Mutating a minibinder against LIM and senescent cell antigen-like-containing domain protein 1

A phenylalanine on one of the target's strands was the landmark of this site, offering both its ring and its backbone to an 86-residue minibinder. The target was mammalian LIM and senescent cell antigen-like-containing domain protein 1, possibly just one domain of it. All structures were modeled, and all binding outcomes were predictions from those models rather than measurements.

Target sequence: GPGSGDVCFHCNRVIEGDVVSALNKAWCVNCFACSTCNTKLTLKNKFVEFDMKPVCKKCYEKFPLELKKRLKKLAETLGRK

Starting binder: NVRWGKLIPIGLRGKTYVYIYDDEDLSPEQRRAIEEIQEFAEEARRERRASRRERRRLRRRLRRMVRRAAEEHGEELFRGALEALQ

That phenylalanine, F47, made a backbone hydrogen bond with binder G5 and touched binder W4, L7 and Y19. The binder's second strand paired with target V19 and S21. Each mutant was compared with the incumbent, the best design up to that point, and mutations always refer to the binder.

The first mutant combined T16E and Y17F in the second strand. T16 had grazed target V19 and S21, while Y17 had bonded to their backbone and packed against target D18, V20, V29 and L43. Predicted affinity was about unchanged, so the starting design stayed. E16 gained a hydrogen bond to S21, and F17 kept the strand pairing but packed only on V20 and L43. Either both changes mattered little or they canceled.

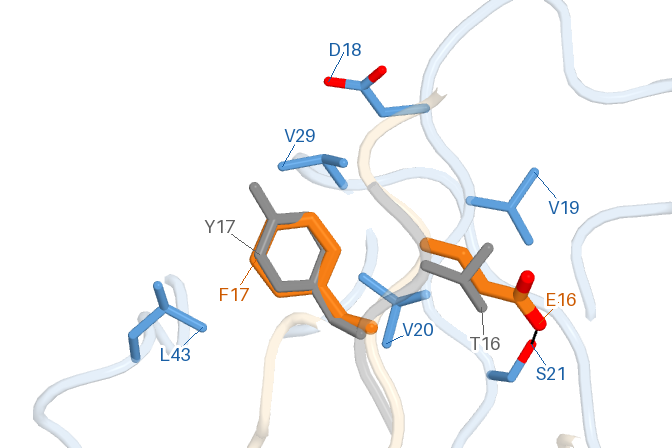
T16E and Y17F near target V19, V20, S21 and L43, with old side chains gray, new ones orange and target residues blue. The close-ups each come from a single predicted structure, whose polar contacts are dashed; some don't hold up in repeat predictions, and the text doesn't count them.

E72L replaced a glutamate in the second helix that had no regular contact with the target. The predicted effect was neutral, and the mutation was not kept. The leucine made no lasting contact either, which probably explained the indifference.

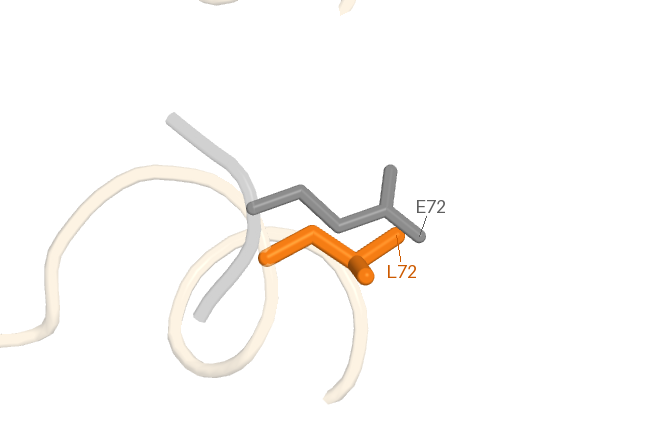
E72L, with no target residue close enough to draw.

Next came K6E with Q30M. K6, in the first strand, had brushed target N45 and F47, and Q30, in the first helix, had no persistent contact. The pair was computed to be unfavorable and was dropped. E6 brushed the same residues plus target K46, while M30 stayed off the interface. These contacts did not explain the loss.

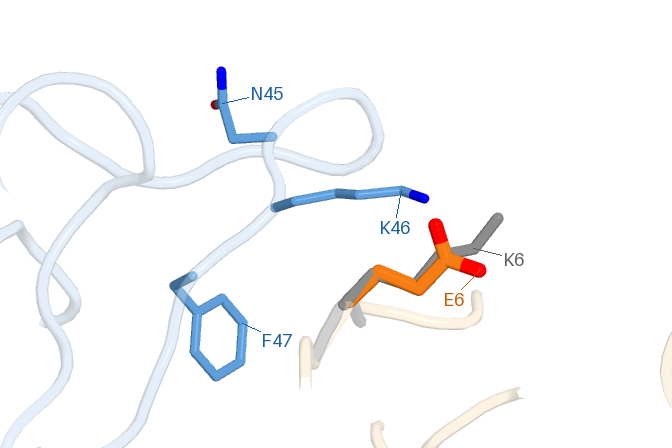
K6E beside target N45, K46 and F47.

Y19V was paired with R79L. Y19 had bonded to the backbone of target S21 and packed on target A22 and F47; R79, in the third helix, had skimmed target N24. The mutant scored level with the incumbent and did not replace it. V19 of the binder kept the packing without the backbone bond, L79 lost touch with N24, and binder R3 stopped packing on target A75. Apparently a large ring was not required at 19.

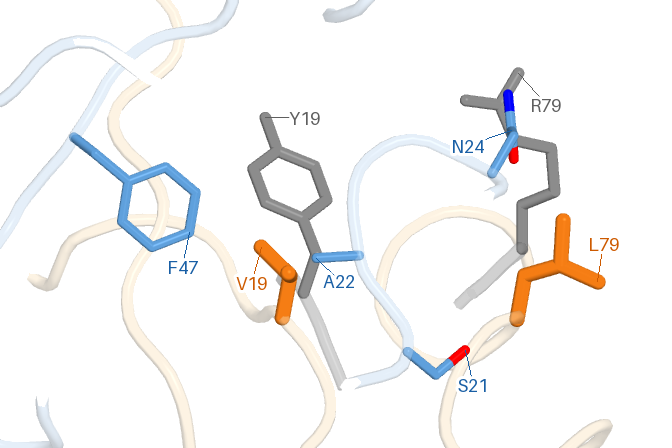
Y19V and R79L with target S21, A22, N24 and F47.

R52H changed another second-helix residue with no stable target contact. Predicted affinity held steady, and arginine stayed. The histidine was equally uninvolved.

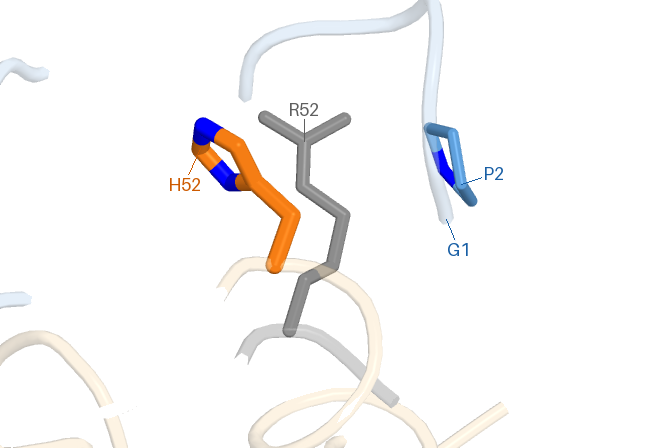
R52H with target G1 and P2.

Y19K then changed, on its own, the tyrosine lying against target A22 and F47. The computed effect was negligible, so it was not adopted. Lysine preserved the packing and the backbone bond to target S21. As with valine, aliphatic carbons seemed enough to cover this spot.

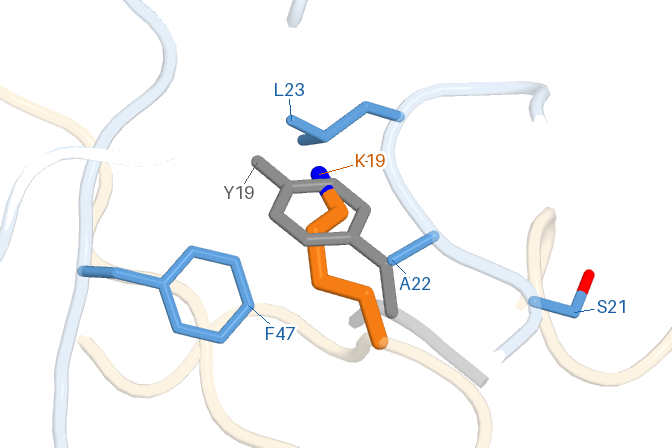
Y19K near target S21, A22, L23 and F47.

W4D altered the loop before the first strand, where tryptophan had packed against target K46, F47, V48, K57 and Y60. It was predicted to destabilize the complex severely and was rejected. The model could no longer place the binder with confidence, so no new contacts could be read. A small carboxylate presumably could not replace an indole spread over aromatic rings, a valine and lysine stems, even with positive charges nearby.

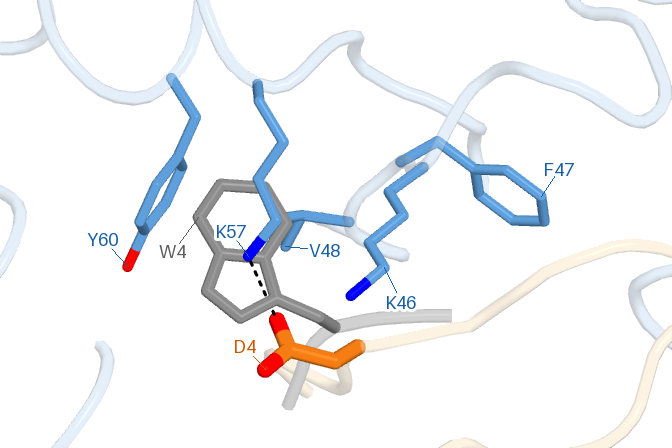
W4D with target K46, F47, V48, K57 and Y60.

P9E and Y17L were tried together. P9, in the first strand, had rested on target L43, which Y17 also touched along with target D18, V20 and V29. Predicted affinity rose, and this mutant became the incumbent. E9 still lay on L43, L17 kept the strand pairing and packed on V20, and binder K15 gained packing on D18. This comparison alone could not divide the credit.

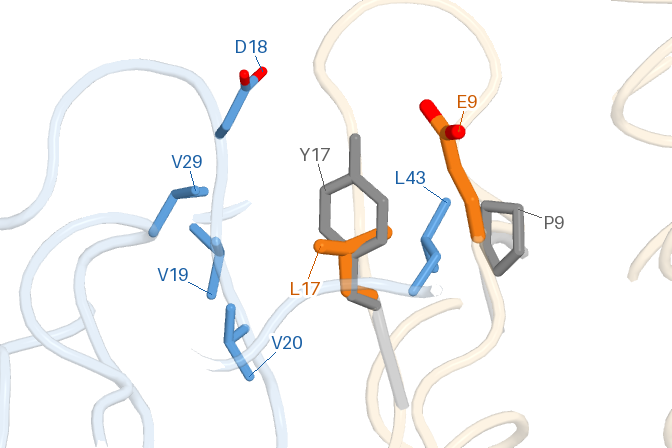
P9E and Y17L with target D18, V19, V20, V29 and L43.

E9D shortened the new glutamate on target L43 by one methylene. The predicted effect was strongly positive, and D9 was carried forward with L17. Aspartate still packed on L43, and binder G80, in the third helix, gained a hydrogen bond from its backbone to target S21. With the charge unchanged, the shorter side chain may have let the binder settle differently, though its own contacts did not show why. In this model L17 reached L43 as well as target V20.

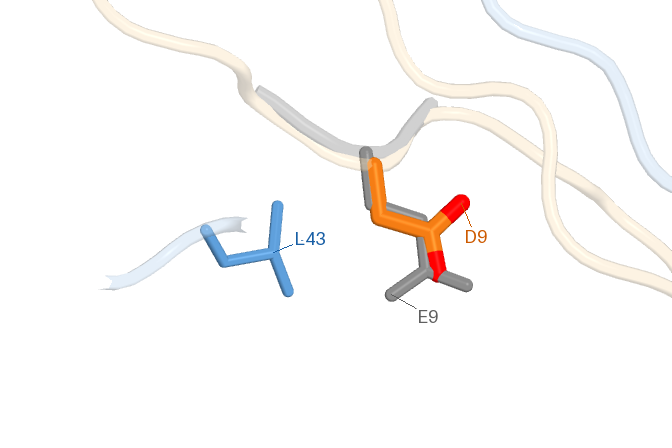
E9D against target L43.

The next mutant carried N1L and L17N. The terminal N1 had only grazed target K72 and A75, whereas L17 had packed on target V20 and L43. It scored far below the incumbent and was discarded. L1 grazed target K72 and E76, and N17 kept the backbone bonds but lost V20. Binder V2, T16 and G80 also lost their contacts with target L71, V19 and S21, respectively. A polar amide on a hydrophobic patch was the likelier cause, but it was not tested alone.

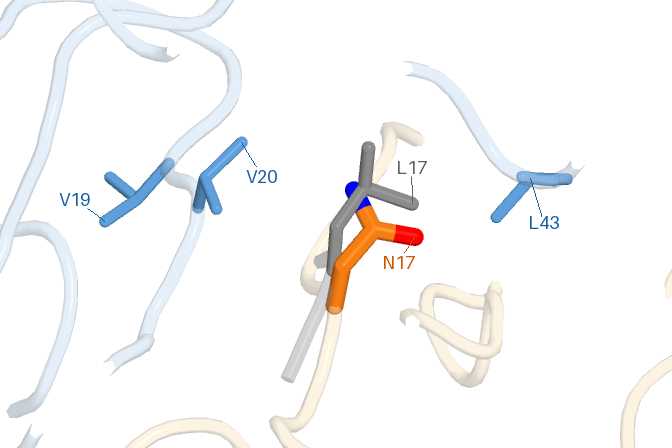
L17N with target V19, V20 and L43.

L17Y put the original tyrosine back in place of the leucine on target V20 and L43. The predicted effect was negative, so leucine stayed. Tyrosine kept the same partners and backbone bonds, suggesting a poorer fit for the bulky ring. This single change showed that leucine was preferred, at least alongside D9.

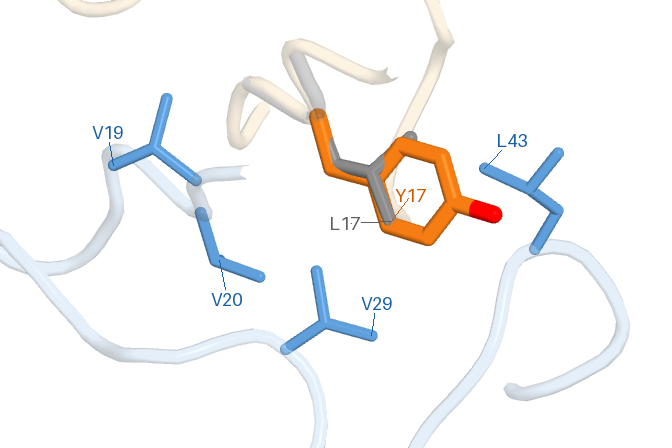
L17Y with target V19, V20, V29 and L43.

L17I exchanged that same leucine, between target V20 and L43, for its isomer. Predicted affinity fell sharply, and the incumbent stood. Isoleucine kept V20 and the strand pairing but missed L43. Binder L7 came off V20, T16 came off target V19, and the G80 bond disappeared. Branching next to the backbone probably disturbed the surrounding packing, so hydrophobicity alone was not enough.

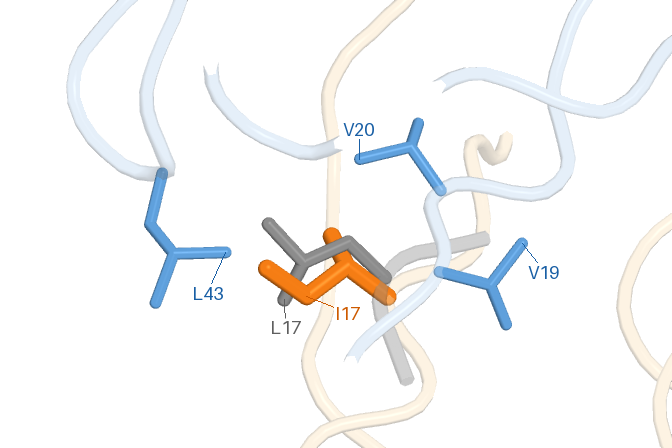
L17I with target V19, V20 and L43.

R3D was combined with D9A. R3, in the opening loop, had lightly touched target F47, V48, A75, L78 and G79, and D9 had sat on target L43. The combination was computed to be highly unfavorable and was not kept. D3 brushed target F47, V48 and R80, and A9 still touched L43. Binder V2 lost target L71 and K72, and binder D22 stopped packing on target K46. The loop may have shifted, but either mutation could have been responsible.

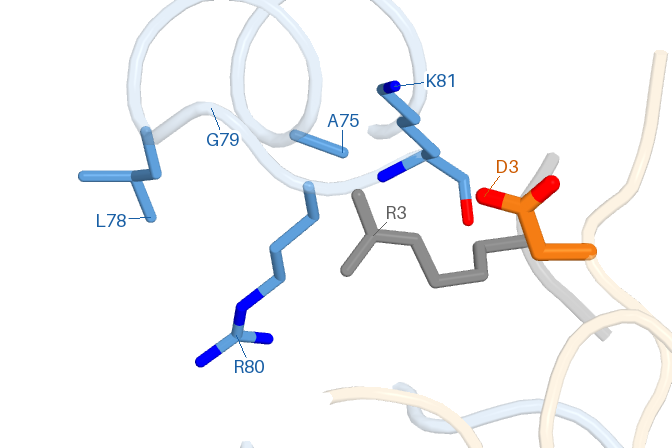
R3D with target A75, L78, G79, R80 and K81.

R79Y replaced the arginine that skimmed target N24. It scored below the incumbent, which remained. Tyrosine packed more fully on N24, so the added contact brought no predicted benefit, and the reason for the loss was unclear.

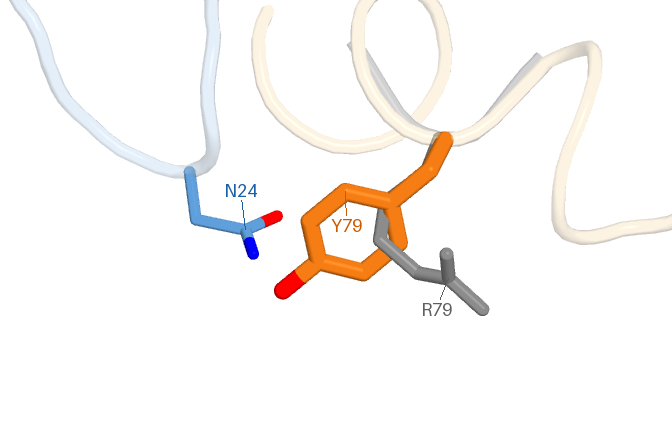
R79Y beside target N24.

V2N was tried with R79L. V2 had nestled among target V48, Y60, L71 and K72, while R79 had only brushed target N24. The mutant was predicted to destabilize the complex greatly and was rejected. Neither new residue held a target contact. Since R79L had appeared in a neutral mutant earlier, pulling valine from its largely hydrophobic pocket was the more plausible cause, although V2N was never isolated.

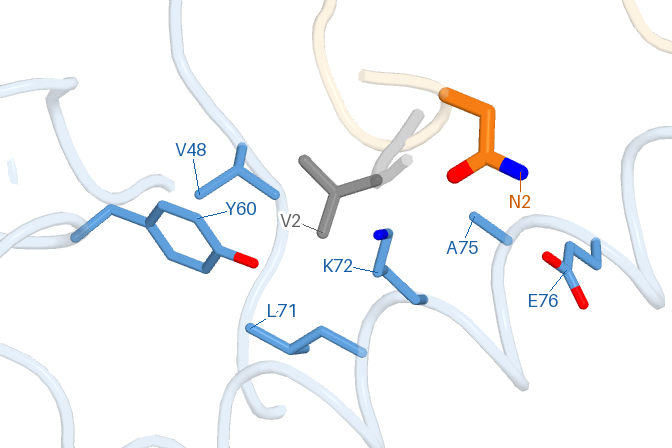
V2N with target V48, Y60, L71 and K72.

L17K put a charge where leucine had packed on target V20 and L43. The predicted effect was strongly negative, and leucine was retained. Lysine reached both residues and kept the backbone bonds, but binder T16 and D22 lost their packing and G80 its hydrogen bond. A flexible, charged chain probably suited this nonpolar patch poorly.

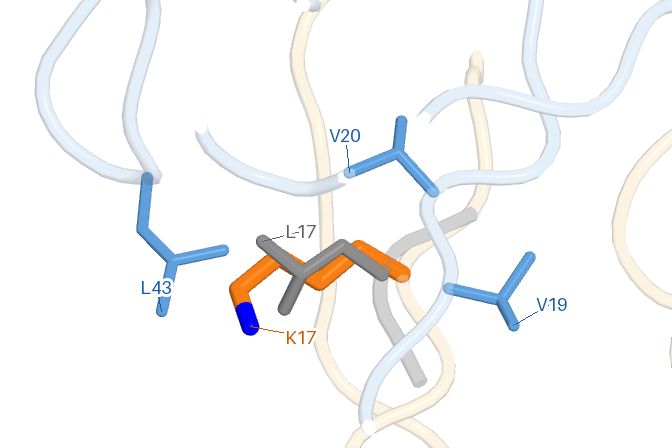
L17K with target V19, V20 and L43.

The best design overall was the E9D mutant, which differed from the start by P9D and Y17L. It scored far above the starting binder and had a confidently modeled interface.

Final binder: NVRWGKLIDIGLRGKTLVYIYDDEDLSPEQRRAIEEIQEFAEEARRERRASRRERRRLRRRLRRMVRRAAEEHGEELFRGALEALQ

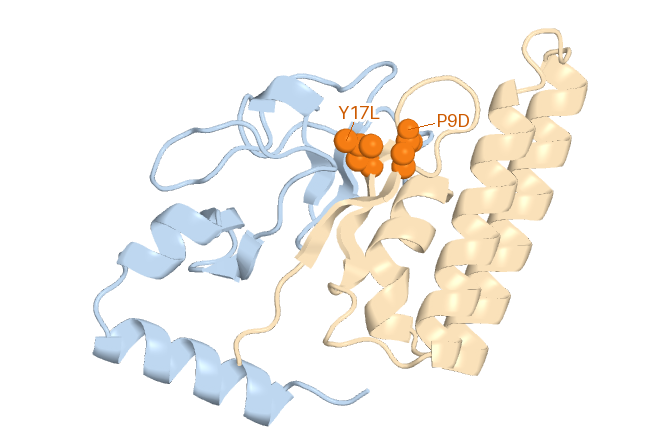
The final complex, with the target pale blue, the binder pale orange and the side chains that differ from the start as orange spheres.

For this target, the predictions favored tryptophan at binder position 4, against target F47, V48 and Y60, and probably a small hydrophobic residue at 2, toward target L71. At 17 they favored leucine on target V20 and L43 over tyrosine, and well over isoleucine or lysine. At 9 they favored aspartate over glutamate. The modeled interface also used backbone bonds from binder G5, K15, L17, Y19 and G80, packing from L7, and a salt bridge between binder D22 and target K46. Binder positions 19, 52 and 72 tolerated the substitutions tried. The predictions argued against aspartate at 4, tyrosine at 79 and, less certainly, asparagine at 2 or 17.